# Reading an antibody interface on a HicA toxin

Our target is a HicA family toxin, from a bacterial type II toxin-antitoxin system. The site we're looking at spans a helix and the strands and loop beside it.

Here is the target: MRSYSSREVIKILKADGWYEVHCVGDHHQFKHPTKKGRVTVPHPVKDVTQFVLKHISEQSGIVFT

And here is our starting antibody Fv: VH: QVQLQQSGPELVRPGVSVKISCKGSGYNFKTSGIHWVKQSHAESLEWIGVIYPIDGEANYNQKFKDKATMTVDISSSTAYLELARLTSEDSAIYYCARLNSGTGGADYWGQGTLVTVSS VL: DIVMTQTPKFLLVSAGDKVTITCKASQSILDELTWYQQKPGQSPKLLIYYASERAAGVPDRFTGSGYGTDFTFTISTVQAEDLAVYFCQQYFQGRLTFGGGTKVEIK

The predicted pose of the binder on its target:
Amino acid sequence: MRSYSSREVIKILKADGWYEVHCVGDHHQFKHPTKKGRVTVPHPVKDVTQFVLKHISEQSGIVFT
Amino acid sequence: QVQLQQSGPELVRPGVSVKISCKGSGYNFKTSGIHWVKQSHAESLEWIGVIYPIDGEANYNQKFKDKATMTVDISSSTAYLELARLTSEDSAIYYCARLNSGTGGADYWGQGTLVTVSS
Amino acid sequence: DIVMTQTPKFLLVSAGDKVTITCKASQSILDELTWYQQKPGQSPKLLIYYASERAAGVPDRFTGSGYGTDFTFTISTVQAEDLAVYFCQQYFQGRLTFGGGTKVEIK
Repeated sequence: MRSYSSREVIKILKADGWYEVHCVGDHHQFKHPTKKGRVTVPHPVKDVTQFVLKHISEQSGIVFT
Repeated sequence: QVQLQQSGPELVRPGVSVKISCKGSGYNFKTSGIHWVKQSHAESLEWIGVIYPIDGEANYNQKFKDKATMTVDISSSTAYLELARLTSEDSAIYYCARLNSGTGGADYWGQGTLVTVSS
Repeated sequence: DIVMTQTPKFLLVSAGDKVTITCKASQSILDELTWYQQKPGQSPKLLIYYASERAAGVPDRFTGSGYGTDFTFTISTVQAEDLAVYFCQQYFQGRLTFGGGTKVEIK
């Protein structure tokens, strides 16, 4: 799994239809009009850690490779 | 329907190791992390860590780094928890659990594996 | 890791009473908090996710609220079958920690 910046992750989320609903500190929370749940992204971050990226992948259903 | 089936109870002496299994069925095993949780008492749940079957990588609670080893076997859809150098403090029920992507919570739990370390 | 402080530890109530349980997180977890019910001899059962969303089939008497660090779980009219230990659990950033649990008994 390659490294992703938080900016890249957010761009991918937005392309999939996720939109930001809250931001507290460095954590940005997203919802989707038709998918259940939420996605939380630490931003700005140069390199999102692999474990955080796996958590985002589980929250969003998006595969990151 | 999603099931997590754990191996049976273990009665062991201090100082040995035990390995617990958790077999997943009814879903694509590779796509979700398997979490391990220790229950020492009815009111004590502790997260041991998560292992991701897709690459075999594990993220541990620091408390358990020298005690627990998590592994997976994708071909058998089975996750394993190994506990080393057992003491009476390791006597507990151990659960595996899977997160539901829609809820963000663990709505699929194994039945638990009782480990008893005799005095 | 994030510490979850859950209170009270024990409640002895009558059927029909209101039960209130609180969890306080050591840092903001947004709304990434789950409430579980664990009946004797059973695995935990998910009741509430994202602080306030009821899981499918969970009765309306179970509610959750909160955001950030302070979270509340309520049983509006407790029933005999609600005898259990209740746990909060955060999953912020993919790491889990649990509250200390609340044992609810019905007299």

Binder residues carry a VH or VL label and are numbered sequentially along each chain; unlabeled residues belong to the target. Every structure and outcome here comes from computation, not measurement.

At the outset, VH meets the helix at F51, K54 and E58. VL touches the helix at H55 and Q59, the strands at V24, H27, Q29 and T40, and the loop around R38. We compare each variant with the parent sequence, meaning the best design so far.

## 1. VH L99→F / VL E32→A

Per the model, VH L99→F / VL E32→A probably impairs recognition of the target. VH L99, in CDR-H3, only grazes E58, while VL E32, in CDR-L1, hydrogen-bonds to T40 and Q59. Alanine cannot make those bonds, and phenylalanine adds bulk. The variant has no reliable pose, and either mutation could be responsible.

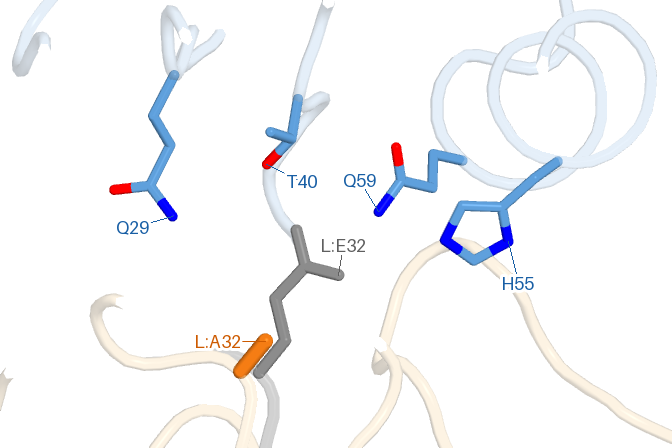
VL E32→A overlaid on the parent's pose near Q29, T40, H55 and Q59, with the old side chain gray, the new one orange and target residues blue. Here and below, any dashes link polar atoms that lie close in one sampled model; some don't hold up in repeat predictions, and the text doesn't count them.

## 2. VL F92→M

It seems that VL F92→M is unfavorable to predicted binding. This CDR-L3 phenylalanine rests against H27, and with methionine the model cannot settle on a complex. Perhaps a flexible chain is a poor substitute for a flat ring against histidine.

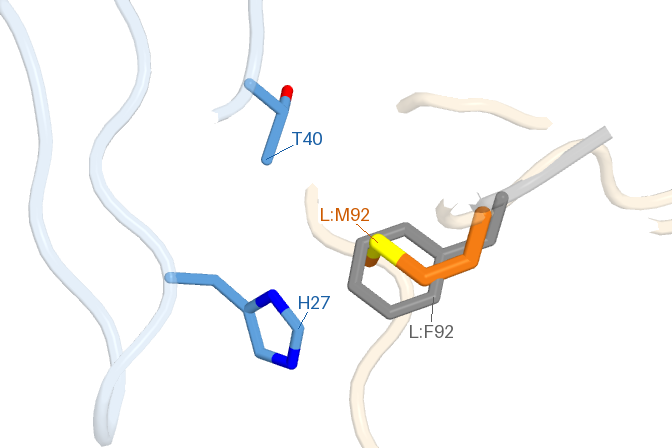
VL F92→M beside H27 and T40.

## 3. VH S101→D

Let's talk about VH S101→D. It leaves predicted binding about the same. The CDR-H3 serine brushes E58 and Q59; aspartate brushes only E58. Such loose contact may explain why an acid is tolerated near another acid. We keep serine.

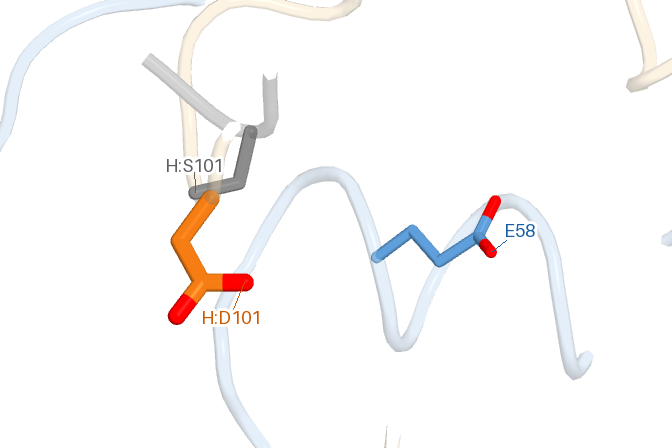
VH S101→D near E58.

## 4. VH D55→I / VH E57→L

Versus the parent sequence, the VH D55→I / VH E57→L variant is predicted to be the weaker binder. In CDR-H2, VH D55 forms a salt bridge with K54 and VH E57 lies against F51. No dependable pose emerges after the swap. Removing both acids may leave K54 without a charge partner, though we can't separate the mutations.

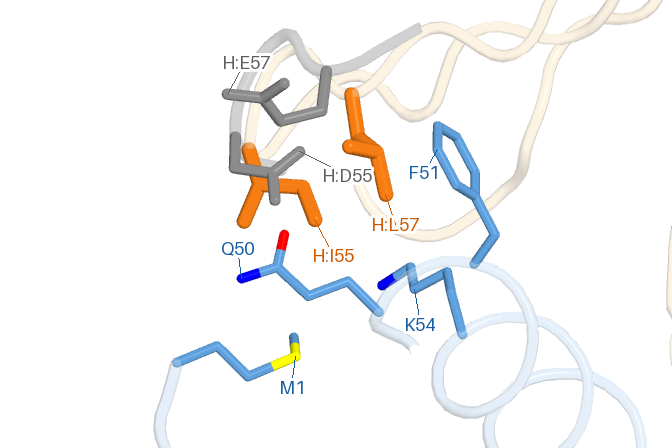
VH D55→I / VH E57→L with M1, Q50, F51 and K54.

## 5. VL Q93→H

VL Q93→H is a predicted loss for binding. This CDR-L3 glutamine sits lightly among H27, P42, V52 and H55. With histidine, the placement becomes uncertain. A rigid, polar ring may fit that space poorly, but the faint original contacts don't settle it.

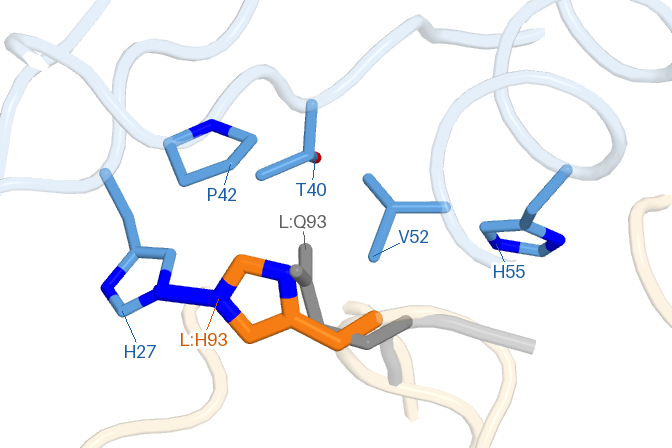
VL Q93→H among H27, T40, P42, V52 and H55.

## 6. VL F92→S / VL Q93→K

With VL F92→S / VL Q93→K, the design likely ranks below the parent sequence as a binder. We remove the ring that meets H27 and put a charge next door, near the nonpolar P42 and V52. Either could explain why no convincing complex forms in the model.

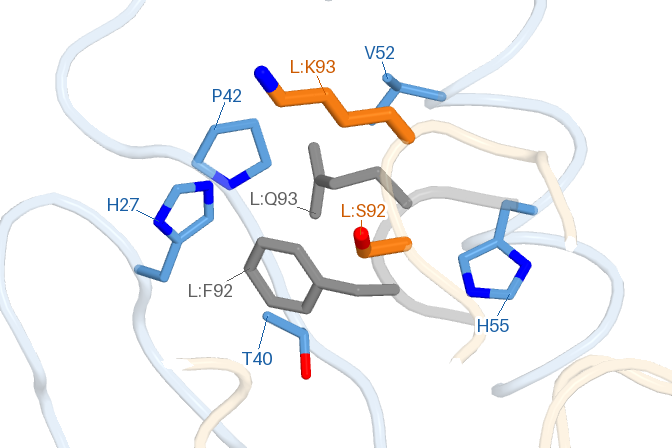
VL F92→S / VL Q93→K overlaid on the parent's pose, with H27, T40, P42, V52 and H55.

## 7. VL E32→S

Per the model, VL E32→S probably weakens recognition of the target. This time the position changes alone, and the pose is again unresolved. Serine can hydrogen-bond, but it is presumably too short to reach T40 and Q59 as glutamate does, and it lacks the charge.

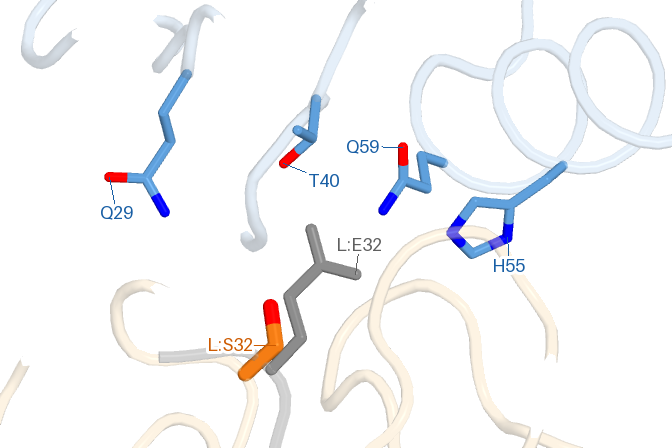
VL E32→S near Q29, T40, H55 and Q59.

## 8. VL L30→E

VL L30→E, placed in the parent sequence, appears unfavorable to modeled binding. The CDR-L1 leucine nestles against V24 and T40 on the strands. Glutamate yields no trustworthy pose, plausibly because a charge is costly to bury on that patch.

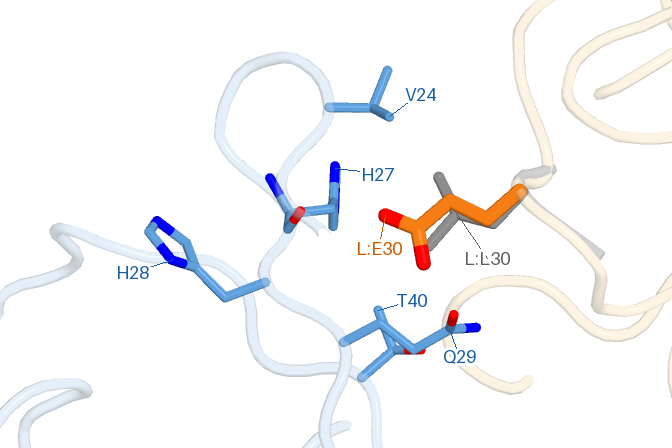
VL L30→E overlaid on the parent's pose, by V24, H27, H28, Q29 and T40.

## 9. VL G94→I

Now take VL G94→I. It is expected to hurt binding. This CDR-L3 glycine hydrogen-bonds to H55 through its backbone, and with isoleucine the model finds no firm placement. A branched side chain may crowd the helix or distort the loop.

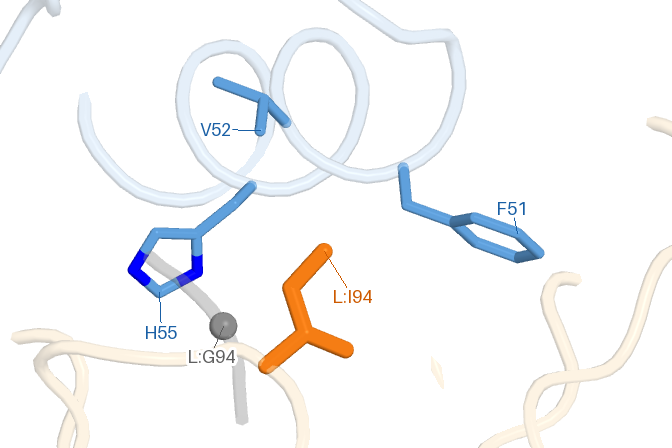
VL G94→I facing F51, V52 and H55.

## 10. VL G94→S

Against the parent sequence, VL G94→S is probably the weaker binder. Even this small side chain leaves the pose in doubt. That suggests the bond to H55 needs the close approach, or the backbone shape, that glycine allows.

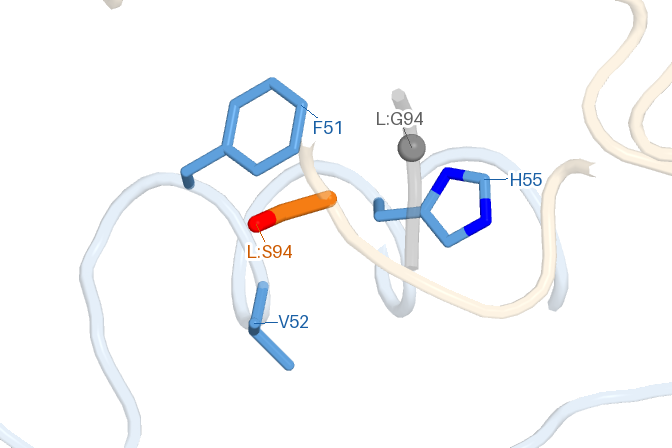
VL G94→S facing F51, V52 and H55.

## 11. VL L30→T / VL G94→T

VL L30→T / VL G94→T is a computed loss for binding. Threonine offers V24 and T40 less nonpolar surface than leucine, and adds a branch where glycine approaches H55. There is no clear pose. The result fits the single mutations at both positions, but can't be assigned to either.

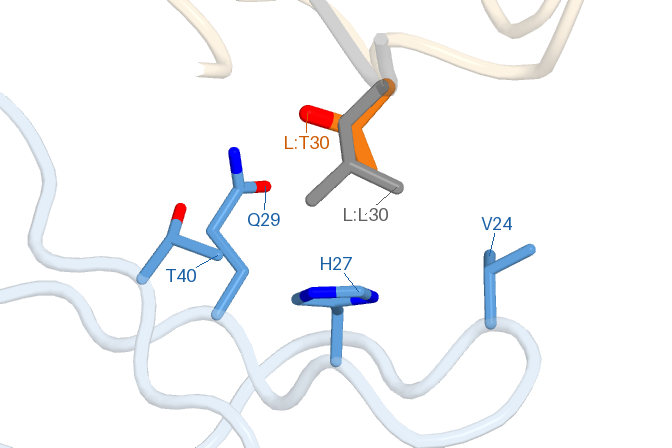
VL L30→T overlaid on the parent's pose, near V24, H27, Q29 and T40.

## 12. VH S101→R

With VH S101→R, the design likely ranks above the parent sequence as a binder. Where serine only skims E58 and Q59, arginine hydrogen-bonds to the E58 backbone and lies along Q59. Reach and hydrogen-bond donors seem to matter, since the shorter aspartate changed little.

Elsewhere, VL R95 picks up F51 as VH Y52 releases it. VL D31 loses its packing against R38, and VL Y91 its backbone bond to H55. We carry this variant forward.

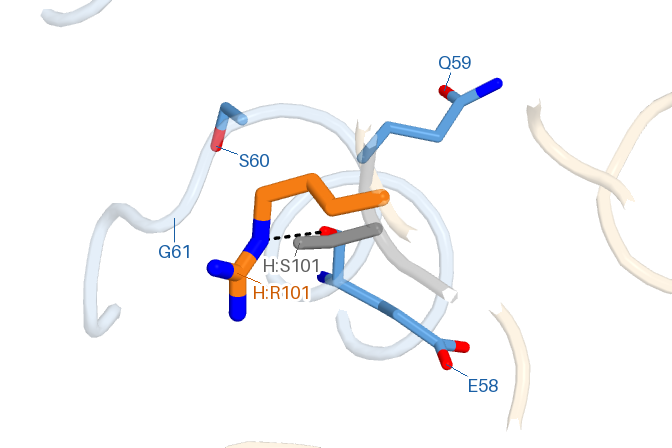
VH S101→R alongside E58, Q59, S60 and G61.

## 13. VH E57→I / VL Q93→L

Per the model, VH E57→I / VL Q93→L probably enhances recognition of the target by a wide margin. In the current parent, VH E57 hardly reaches K54; isoleucine presses against both Q50 and K54. VL Q93, by now touching and hydrogen-bonding to H27, gives way to a leucine that meets V52.

Both mutations add nonpolar contact with the helix, a plausible source of the gain, though neither is tested alone. Unlike variant 4, this one keeps VH D55 for K54. It becomes the parent sequence.

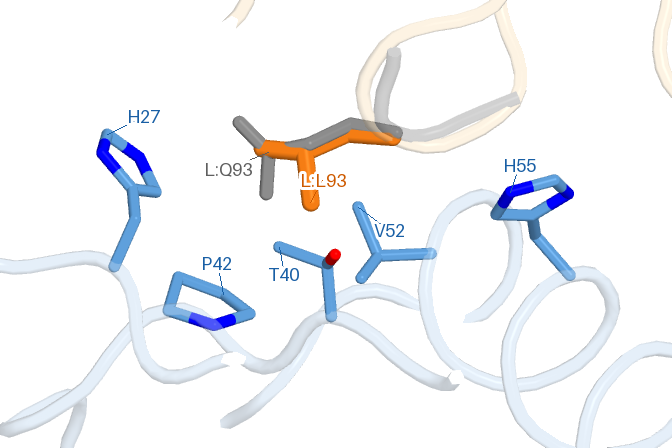
VL Q93→L among H27, T40, P42, V52 and H55.

## 14. VH S32→A / VH I54→F

It seems that VH S32→A / VH I54→F is inconsequential for predicted binding. In CDR-H1, alanine grazes E58 just as serine does. In CDR-H2, isoleucine lightly touches K54 and V63, while phenylalanine sits more fully on V63. That extra contact brings no evident net benefit, so the parent stays.

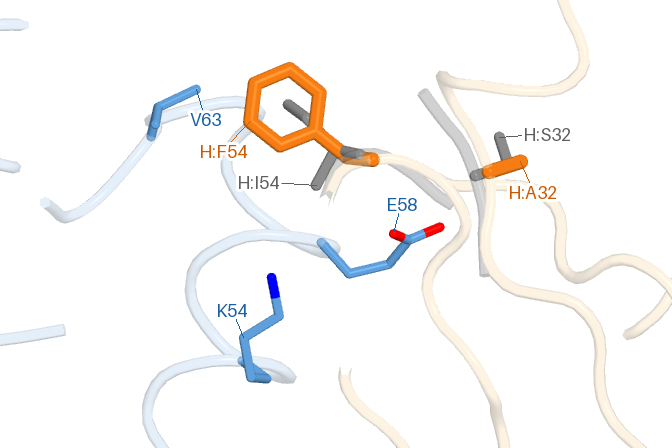
VH S32→A / VH I54→F near K54, E58 and V63.

## 15. VH Y52→P

Consider VH Y52→P. It is predicted to hurt binding. The CDR-H2 tyrosine lies across K54 and E58, whereas proline scarcely reaches K54. VH I57 gains a backbone hydrogen bond to K54 and VH N59 packs against that lysine, but these apparently don't make up for the missing ring.

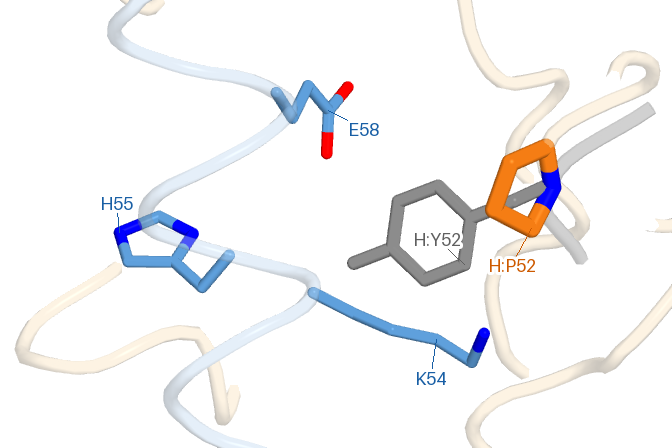
VH Y52→P with K54, H55 and E58.

## 16. VH Y52→F / VL L93→N

Versus the parent sequence, the VH Y52→F / VL L93→N variant is predicted to be a far weaker binder. Without its hydroxyl, the VH ring contacts F51 and K54 instead of K54 and E58. The polar VL asparagine gives up leucine's hold on V52 and merely skirts F51 and H55.

The neighbors rearrange too. VH V50 gains contact with F51 and VH D55 with K54, but VH W47 loses F51, VH I57 loses K54, and VH N59 loses its bond to the F51 backbone. Either mutation could drive this.

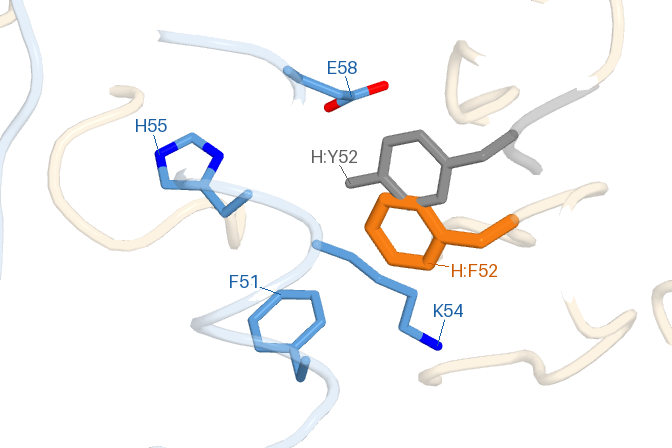
VH Y52→F with F51, K54, H55 and E58.

## 17. VH D55→Y / VH I57→D

VH D55→Y / VH I57→D is a predicted gain for binding. The salt bridge to K54 moves from VH 55 to VH 57, where aspartate replaces the isoleucine lying on Q50 and K54. The new tyrosine spreads over M1, K54, S57 and V63, and hydrogen-bonds to S57 and the F64 backbone. VH N59 and the backbone of VH A58 also gain hydrogen bonds to K54.

The pair plausibly works together, widening the interface while K54 keeps an acidic partner. We carry both forward.

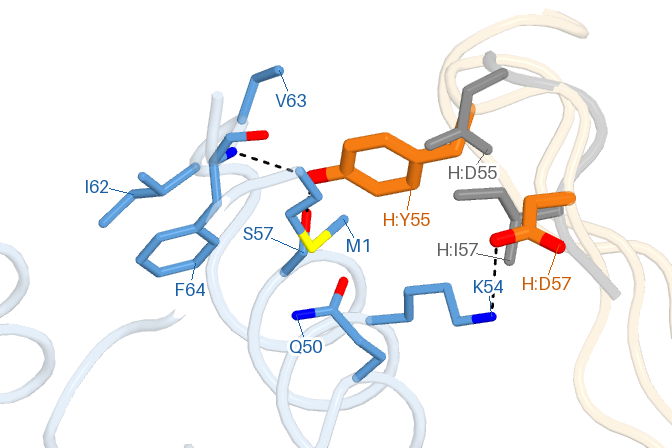
VH D55→Y / VH I57→D with M1, Q50, K54, S57, I62, V63 and F64.

## 18. VH T31→N / VH A106→G

With VH T31→N / VH A106→G, the design likely ranks alongside the parent sequence as a binder. Neither original residue, in CDR-H1 and CDR-H3 respectively, has a lasting target contact. Asparagine just reaches E58, and glycine stays clear. VL E53 gains a salt bridge with R38 while VH R101 loses its bond to the E58 backbone, perhaps an even trade. We keep the parent.

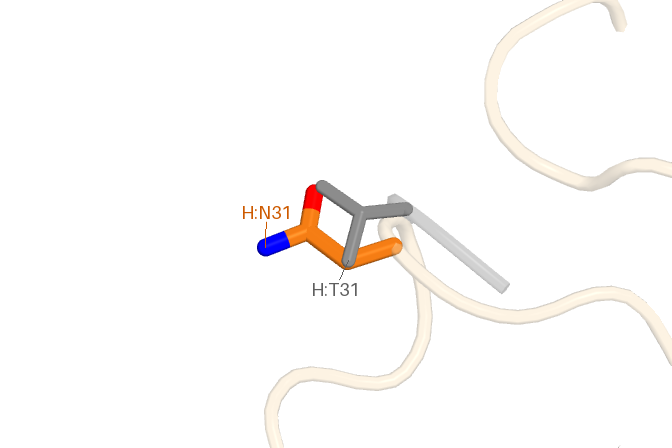
VH T31→N, with no target residue close enough to draw.

## What this target wants

Our best design is variant 17, carrying VH D55→Y / VH E57→D / VH S101→R / VL Q93→L. It has a confidently modeled interface and is predicted to bind far better than the start.

Here is its sequence: VH: QVQLQQSGPELVRPGVSVKISCKGSGYNFKTSGIHWVKQSHAESLEWIGVIYPIYGDANYNQKFKDKATMTVDISSSTAYLELARLTSEDSAIYYCARLNRGTGGADYWGQGTLVTVSS VL: DIVMTQTPKFLLVSAGDKVTITCKASQSILDELTWYQQKPGQSPKLLIYYASERAAGVPDRFTGSGYGTDFTFTISTVQAEDLAVYFCQQYFLGRLTFGGGTKVEIK

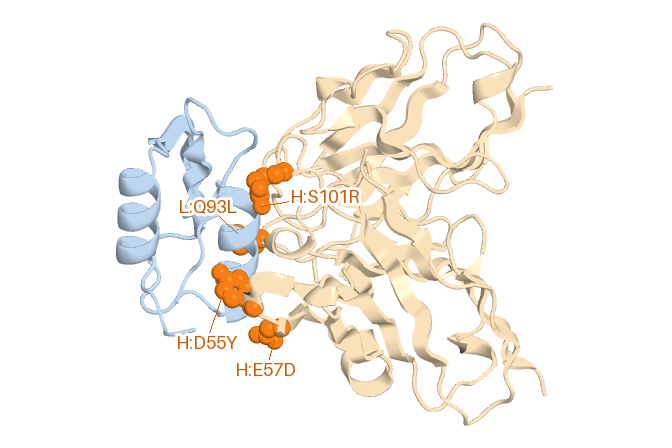
The whole final complex, with the target pale blue, the binder pale orange and side chains that differ from the start as orange spheres.

Along the helix, the predictions favor tyrosine at VH 52 across K54 and E58, and a long hydrogen-bond donor, arginine, at VH 101. They favor an acid for K54, best supplied from VH 57 with tyrosine at VH 55 reaching S57 and the F64 backbone. VH W47, VH N59 and VL R95 surround F51.

In VL, they favor leucine at 30 against V24, glutamate at 32 for T40, phenylalanine at 92 against H27, and glycine at 94 beside H55. Leucine at 93 suits V52, although its support comes from paired mutations. VL D31 and VL Y50 hold R38.

The predictions argue against adding a side chain at VL 94, shortening VL E32, putting an acid at VL 30, removing the rings at VL 92 or VH 52, and stripping both acids from VH 55 and VH 57.